# Designing a minibinder for small ribosomal subunit protein bS20

The target is bacterial small ribosomal subunit protein bS20: MAKSKSSVKRARQNRERRARNMSVKSAVKTAVKKVDHAIQSGDREATRQELIQATSMLNKASAKSVIPRRRASRKISRLSRRVSALVKPAEAGL

The starting minibinder is: DDDDDDDDDDEFVIALLEAFLIFLRTGDLDYFSRRVRELRRRAPPSLRPVIAAADRVIEVEEARRRGEAGADEAAVRRAYSAFLRAALDALDSN

All structures and effects on binding described here are computed predictions, not laboratory measurements.

## The central hydrophobic surface and its edges

The first mutant, I22L with R25L, is predicted to improve binding and becomes the parent. Both positions lie in binder helix 1. In a shifted pose, L22 keeps its predecessor's contact with target L79 and adds T55 and I76, while L25 keeps target L51 and adds T55. Leucine probably suits this largely nonpolar surface better than a charged arginine does, although either mutation could account for the gain.

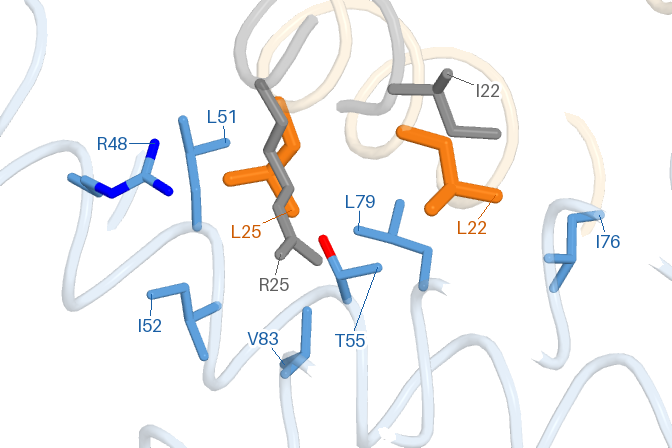
R25L and I22L are shown near target L51, T55, I76 and L79, with old side chains gray, new ones orange and target residues blue. The close-ups each come from a single predicted structure, whose polar contacts are dashed; the text follows the consensus of the predictions, so the two can differ.

R42L with Y80A is also expected to help, and both are carried forward. Position 42, in helix 2, only grazes the target before and after, while Y80A, in helix 4, gives up most of the packing against target I39. These contacts do not explain the improvement.

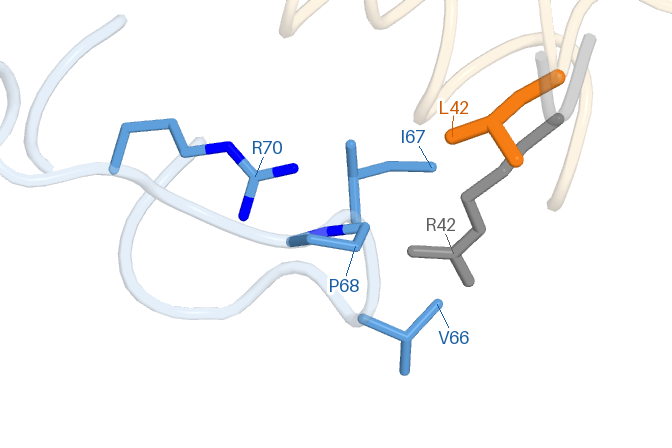
R42L is shown near target I67 and P68.

With D10N, E18L and L21M, the modelled interface improves, giving a new parent. N10 and L18 give up salt bridges to target K25 and R69, respectively, although L18 still lies against target L58 and N59. Binder M21 keeps target L51, A54 and L58 and also reaches V35. Flexible methionine may fill this hydrophobic patch well enough to offset the lost polar contacts.

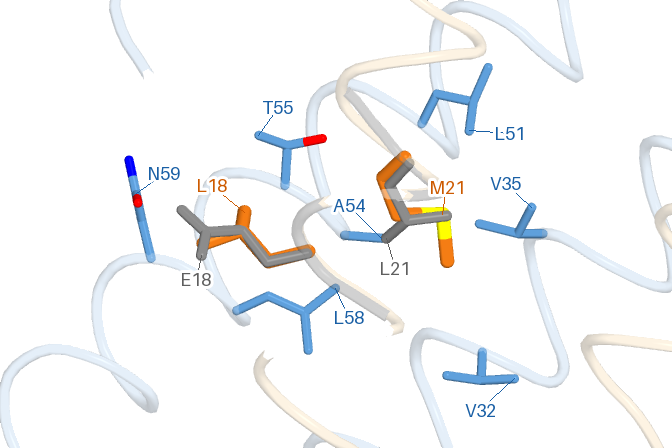
E18L and L21M are shown with target V35, L51, A54, L58 and N59.

F12L with L42R is predicted to be neutral, so the parent stays. Neither position holds a steady contact with the target before or after. Since restoring R42 costs little here, Y80A may have supplied the earlier gain.

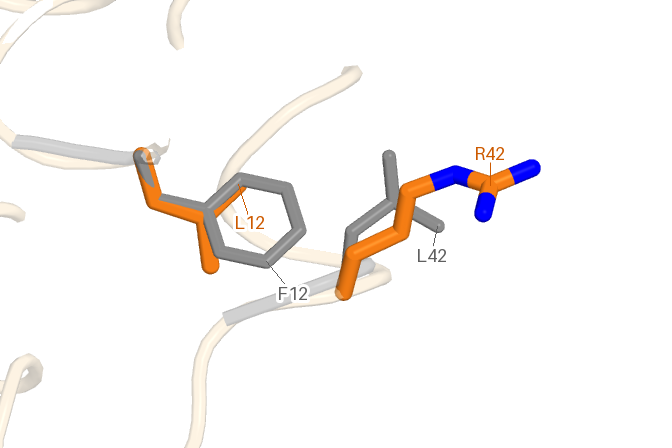
F12L and L42R are shown with no target residue near enough to draw.

## The contact faces of helices 1 and 4

E11D, R34E, E38R and L88Y together leave predicted binding about the same and are not kept. The shorter D11 loses packing against target S65 and I67, while positions 34 and 38 remain uninvolved. Y88 covers target K29, V32 and K33 as leucine does, suggesting that this site has room for a ring.

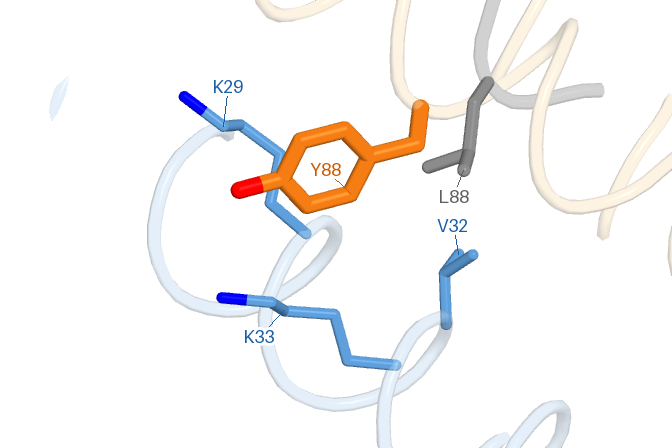
L88Y is shown beside target K29, V32 and K33.

The combination L17H, L22F, F23Y and L42V is predicted to be strongly deleterious and is discarded. In the parent, L17 rests against target V32 and L58, and L22 against target T55. The mutant cannot be placed reliably, so its contacts are unknown. A polar histidine facing two hydrophobic side chains is one plausible cause.

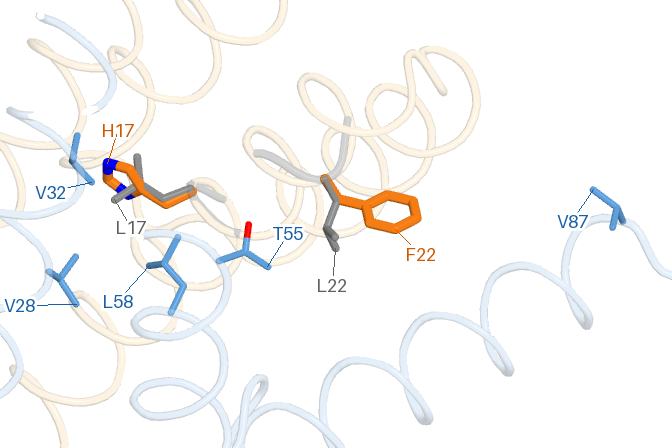
L17H and L22F are shown with target V32, T55 and L58.

L42A with L91A is expected to hurt, and the parent stands. Position 42 has no lasting contact in either form. A91 preserves the backbone hydrogen bond to target K25 but loses leucine's packing against K25 and K29. This is the likelier cause, since the long hydrocarbon stems of lysines offer a useful nonpolar surface.

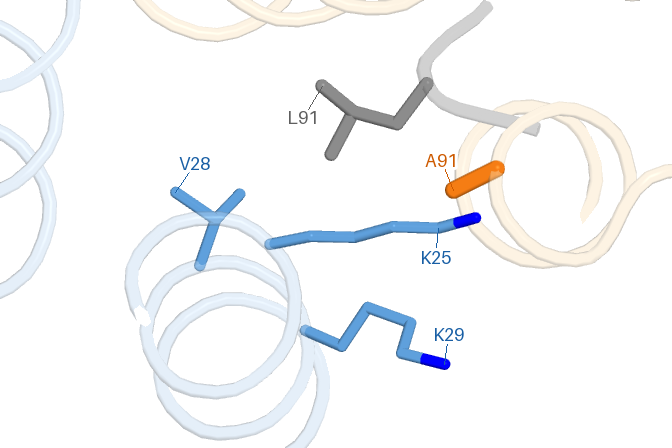
L91A is shown beside target K25, V28 and K29.

With L25W, L84M and L88W, the modelled interface deteriorates sharply, so all three leucines stay. W25 forms a hydrogen bond to target T55, M84 keeps leucine's partners, and W88 bonds to the backbone of target K29 but leaves K33. Meanwhile, binder M21 and L22 lose target A54 and T55, respectively. The bulky rings may disturb neighboring packing more than their hydrogen bonds can repay.

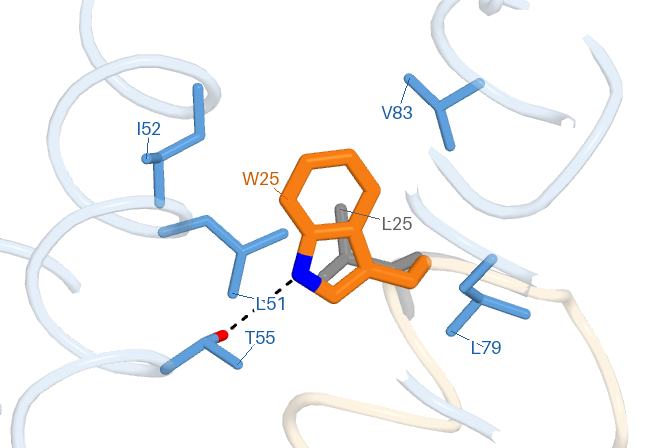
L25W is shown with target L51, I52 and T55.

D3L, E11K and M21W are predicted to impair binding and are dropped. L3 loses the salt bridge to target R18, and K11 trades target S65 for P68. W21 keeps methionine's partners and adds target T55, but the binder shifts and its D7 loses a salt bridge to target R17. Either excess bulk or the removal of acidic residues facing a basic target could be responsible.

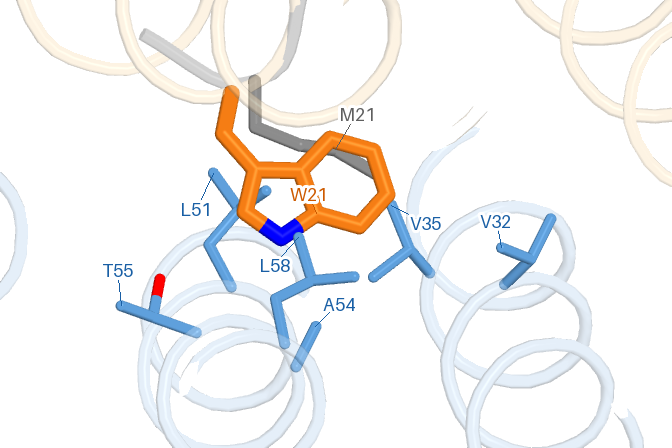
M21W is shown among target V35, L51, A54, T55 and L58.

The mutant M21L, G27D and L42R is predicted to be deleterious and is set aside. Positions 27 and 42 make no steady contact. Binder L21 retains target V35 and A54 but loses L51 and L58 as the pose moves, supporting the idea that methionine spans this patch better.

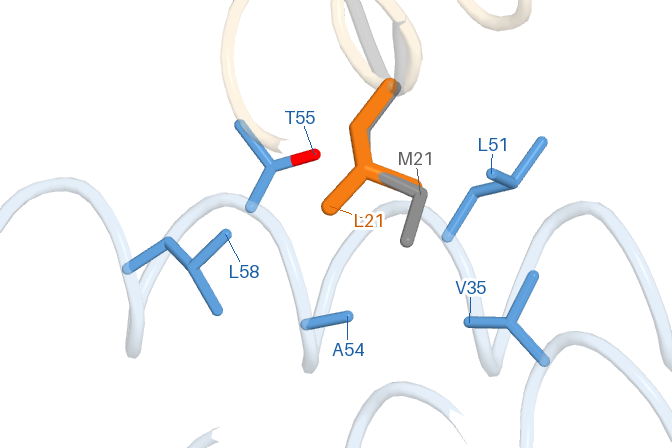
M21L is shown with target V35, L51, A54 and L58.

D4Q, F23M, L25S and L84K are expected to hurt greatly, and none is kept. Q4 loses a salt bridge to target R17, position 23 stays out of contact, and the small S25 gives up most of the packing on target L51, I52 and T55. K84 gains a salt bridge to target D36 but loses V35. The new charge pair appears to be poor compensation for the lost hydrophobic contact.

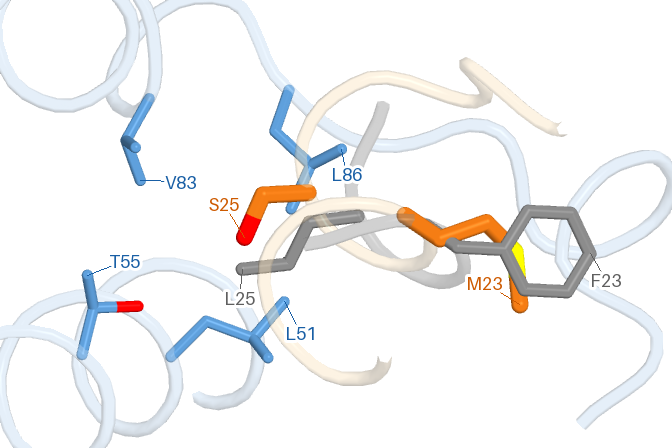
L25S and F23M are shown near target L51, T55, V83 and L86.

With D3T, E11M, L18V and A80I, the modelled interface deteriorates, leaving the parent unchanged. T3 loses the salt bridge to target R18, and M11 only brushes target S65 and I67. The shorter V18 keeps target L58 but not N59, while I80 still scarcely reaches target I39. Several modest losses probably add up.

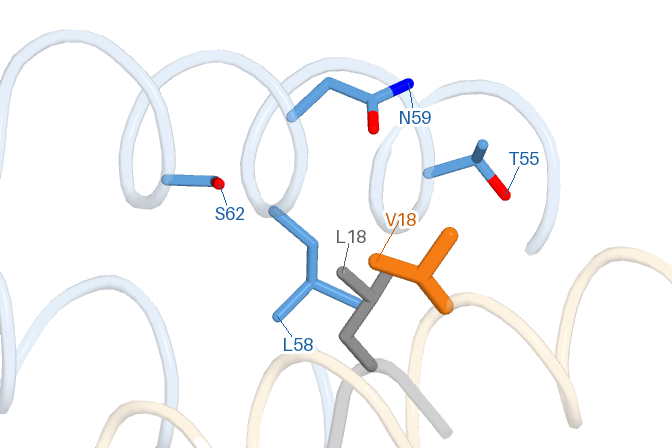
L18V is shown beside target T55, L58, N59 and S62.

D7R, M21R and L91I are predicted to impair binding and are not adopted. R7 loses the salt bridge to target R17, whereas I91 preserves leucine's contacts. Binder R21 abandons target V35, L51, A54 and L58 and hydrogen-bonds to T55, as might be expected of a charged group avoiding a nonpolar patch.

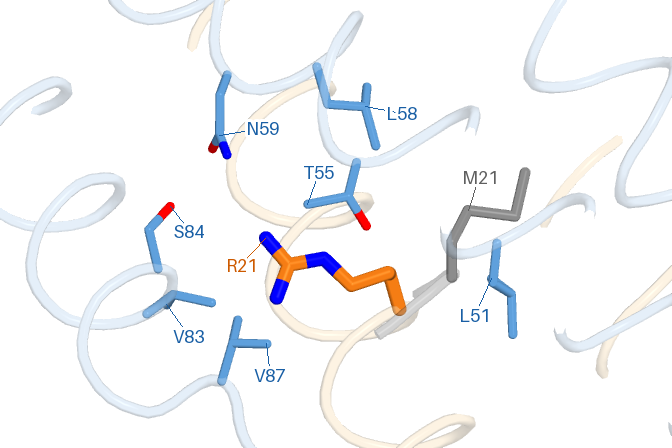
M21R is shown with target L51, T55 and L58.

## The central patch and its flanks

The combination D8R, I14Y, L22K and L24E is predicted to be beneficial and becomes the parent. As the pose shifts, Y14 keeps target V28 and exchanges S62 for V24, L58 and A61. E24 retains target L51, adds L86 and forms hydrogen bonds with S84. Binder R8 and K22 make little or no contact, so the gain plausibly comes from the broad ring at position 14, the added reach at 24, or both.

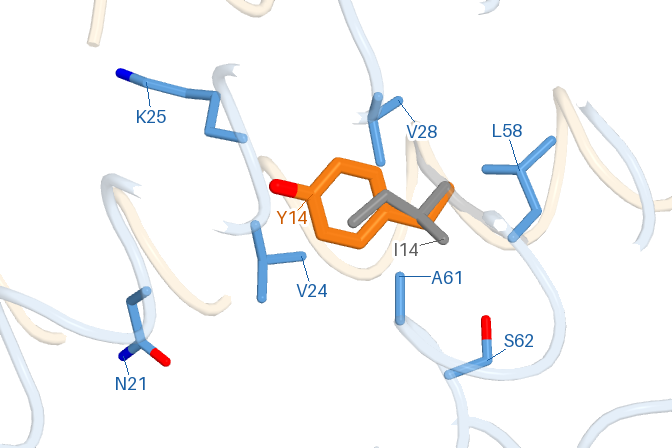
I14Y is shown among target V24, V28, L58 and A61.

Y14A, L18E and M21F are expected to hurt and are discarded. A14 loses nearly all of tyrosine's packing, and E18 exchanges target T55 and L58 for a salt bridge to R69. Because F21 keeps methionine's partners, thinner coverage around target L58 seems the likelier explanation.

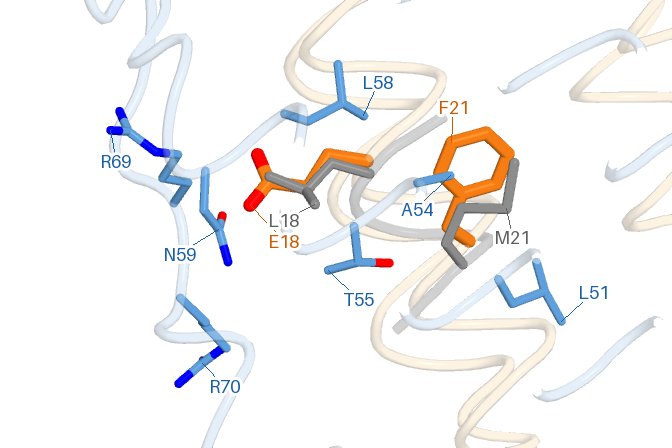
M21F and L18E are shown with target L51, A54, L58 and R69.

With N10H, L17P, G27L and R85A, the modelled interface deteriorates, and the parent is retained. H10 gains target V66, but P17 loses target V32, L27 loses glycine's glancing contacts, and A85 gives up a salt bridge to target D36. Proline lacks a backbone amide hydrogen and may also distort helix 1.

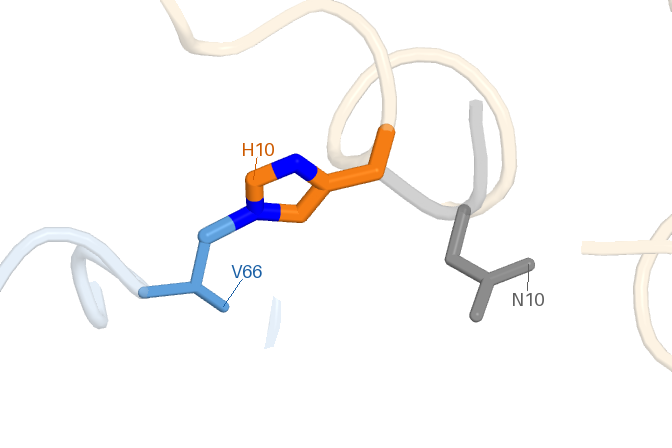
N10H is shown beside target V66.

K22R, E24Y, A79S and R85H are predicted to be neutral and are not carried forward. R22 gains a hydrogen bond to target N59, and Y24 adds packing on target I39, T47 and V87. However, Y24 keeps only the backbone hydrogen bond to target S84, and H85 replaces the salt bridge to target D36 with a hydrogen bond. With position 79 uninvolved, these gains and losses may cancel.

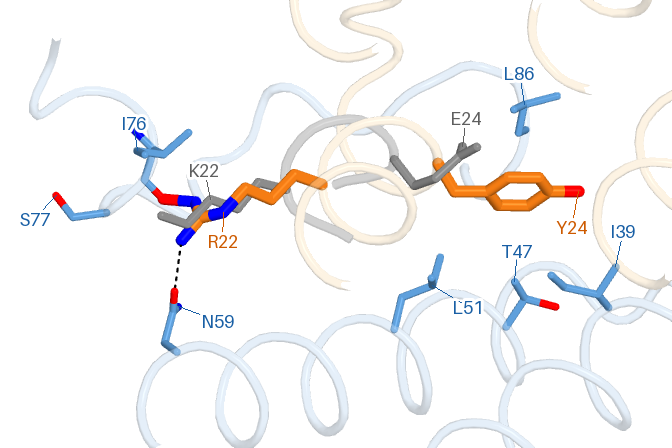
E24Y and K22R are shown with target I39, T47, L51, N59 and L86.

L18M, R35L and L84R are predicted to impair binding severely and are rejected. In an altered pose, M18 adds target N59 and V87, and position 35 moves from target R70 to L86. Binder R84, like the earlier lysine, pairs with target D36 but loses V35, again suggesting that this site prefers leucine to a charge.

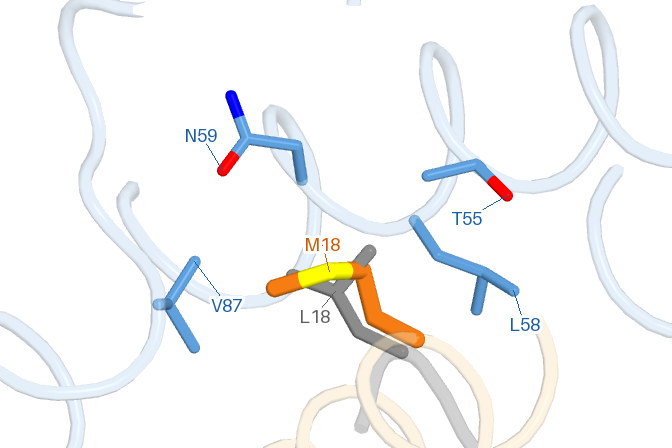
L18M is shown with target T55, L58, N59 and V87.

R35E with L88V is expected to make little difference, so the parent stays. E35 swaps packing on target R70 for a salt bridge to R69. V88 loses target K29 but holds V32 and K33, consistent with some tolerance of size at this position.

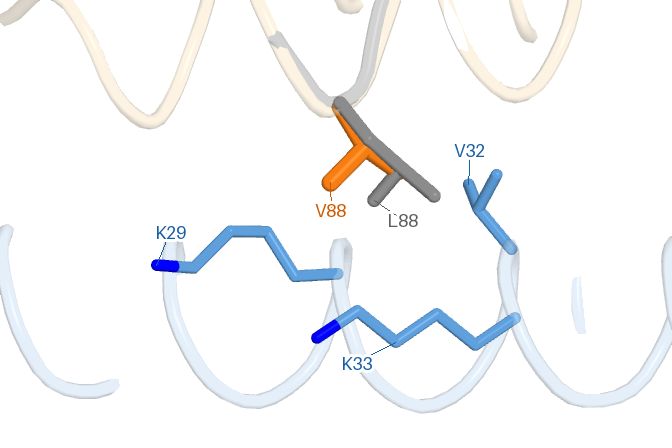
L88V is shown beside target K29, V32 and K33.

## The whole interface

The best design carries D8R, D10N, I14Y, E18L, L21M, I22K, L24E, R25L, R42L and Y80A. Its interface is modelled with confidence and is predicted to be far better than the starting one.

Its sequence is: DDDDDDDRDNEFVYALLLAFMKFELTGDLDYFSRRVRELRRLAPPSLRPVIAAADRVIEVEEARRRGEAGADEAAVRRAASAFLRAALDALDSN

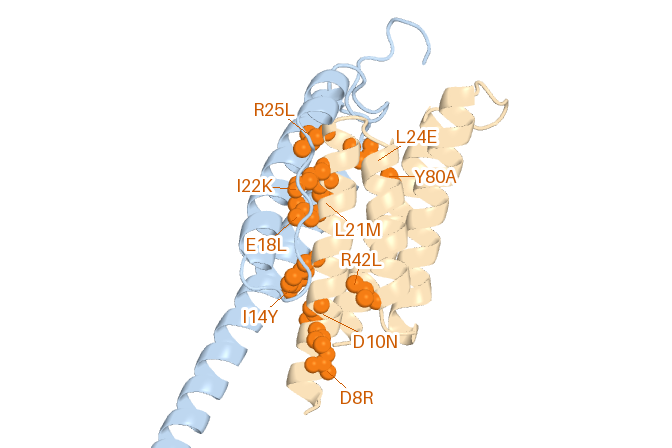
The final complex is shown with the target pale blue, the binder pale orange and side chains that differ from the start as orange spheres.

Because the mutations come in groups, preferences at single positions are inferences. The predictions favor a hydrophobic stripe along binder helix 1: tyrosine at 14 against target V24, V28 and A61, leucines at 17 and 18 around target L58, flexible methionine at 21 between target V35 and L51, and leucine at 25 against target L51 and I52. On helix 4, they favor leucine at 84 against target V32 and V35, and at 91 along target K25 and K29. Position 88 accepts leucine, valine or tyrosine.

Around this core, the predictions favor acidic residues at binder positions 3, 4 and 7 facing target R17 and R18, and glutamate or tyrosine at 24 reaching target S84 and L86. They disfavor designs with tryptophan at 21 or 25, histidine or proline at 17, small side chains at 14, 25 or 91, or charges at 18, 21 or 84, even when the charge brings a new salt bridge.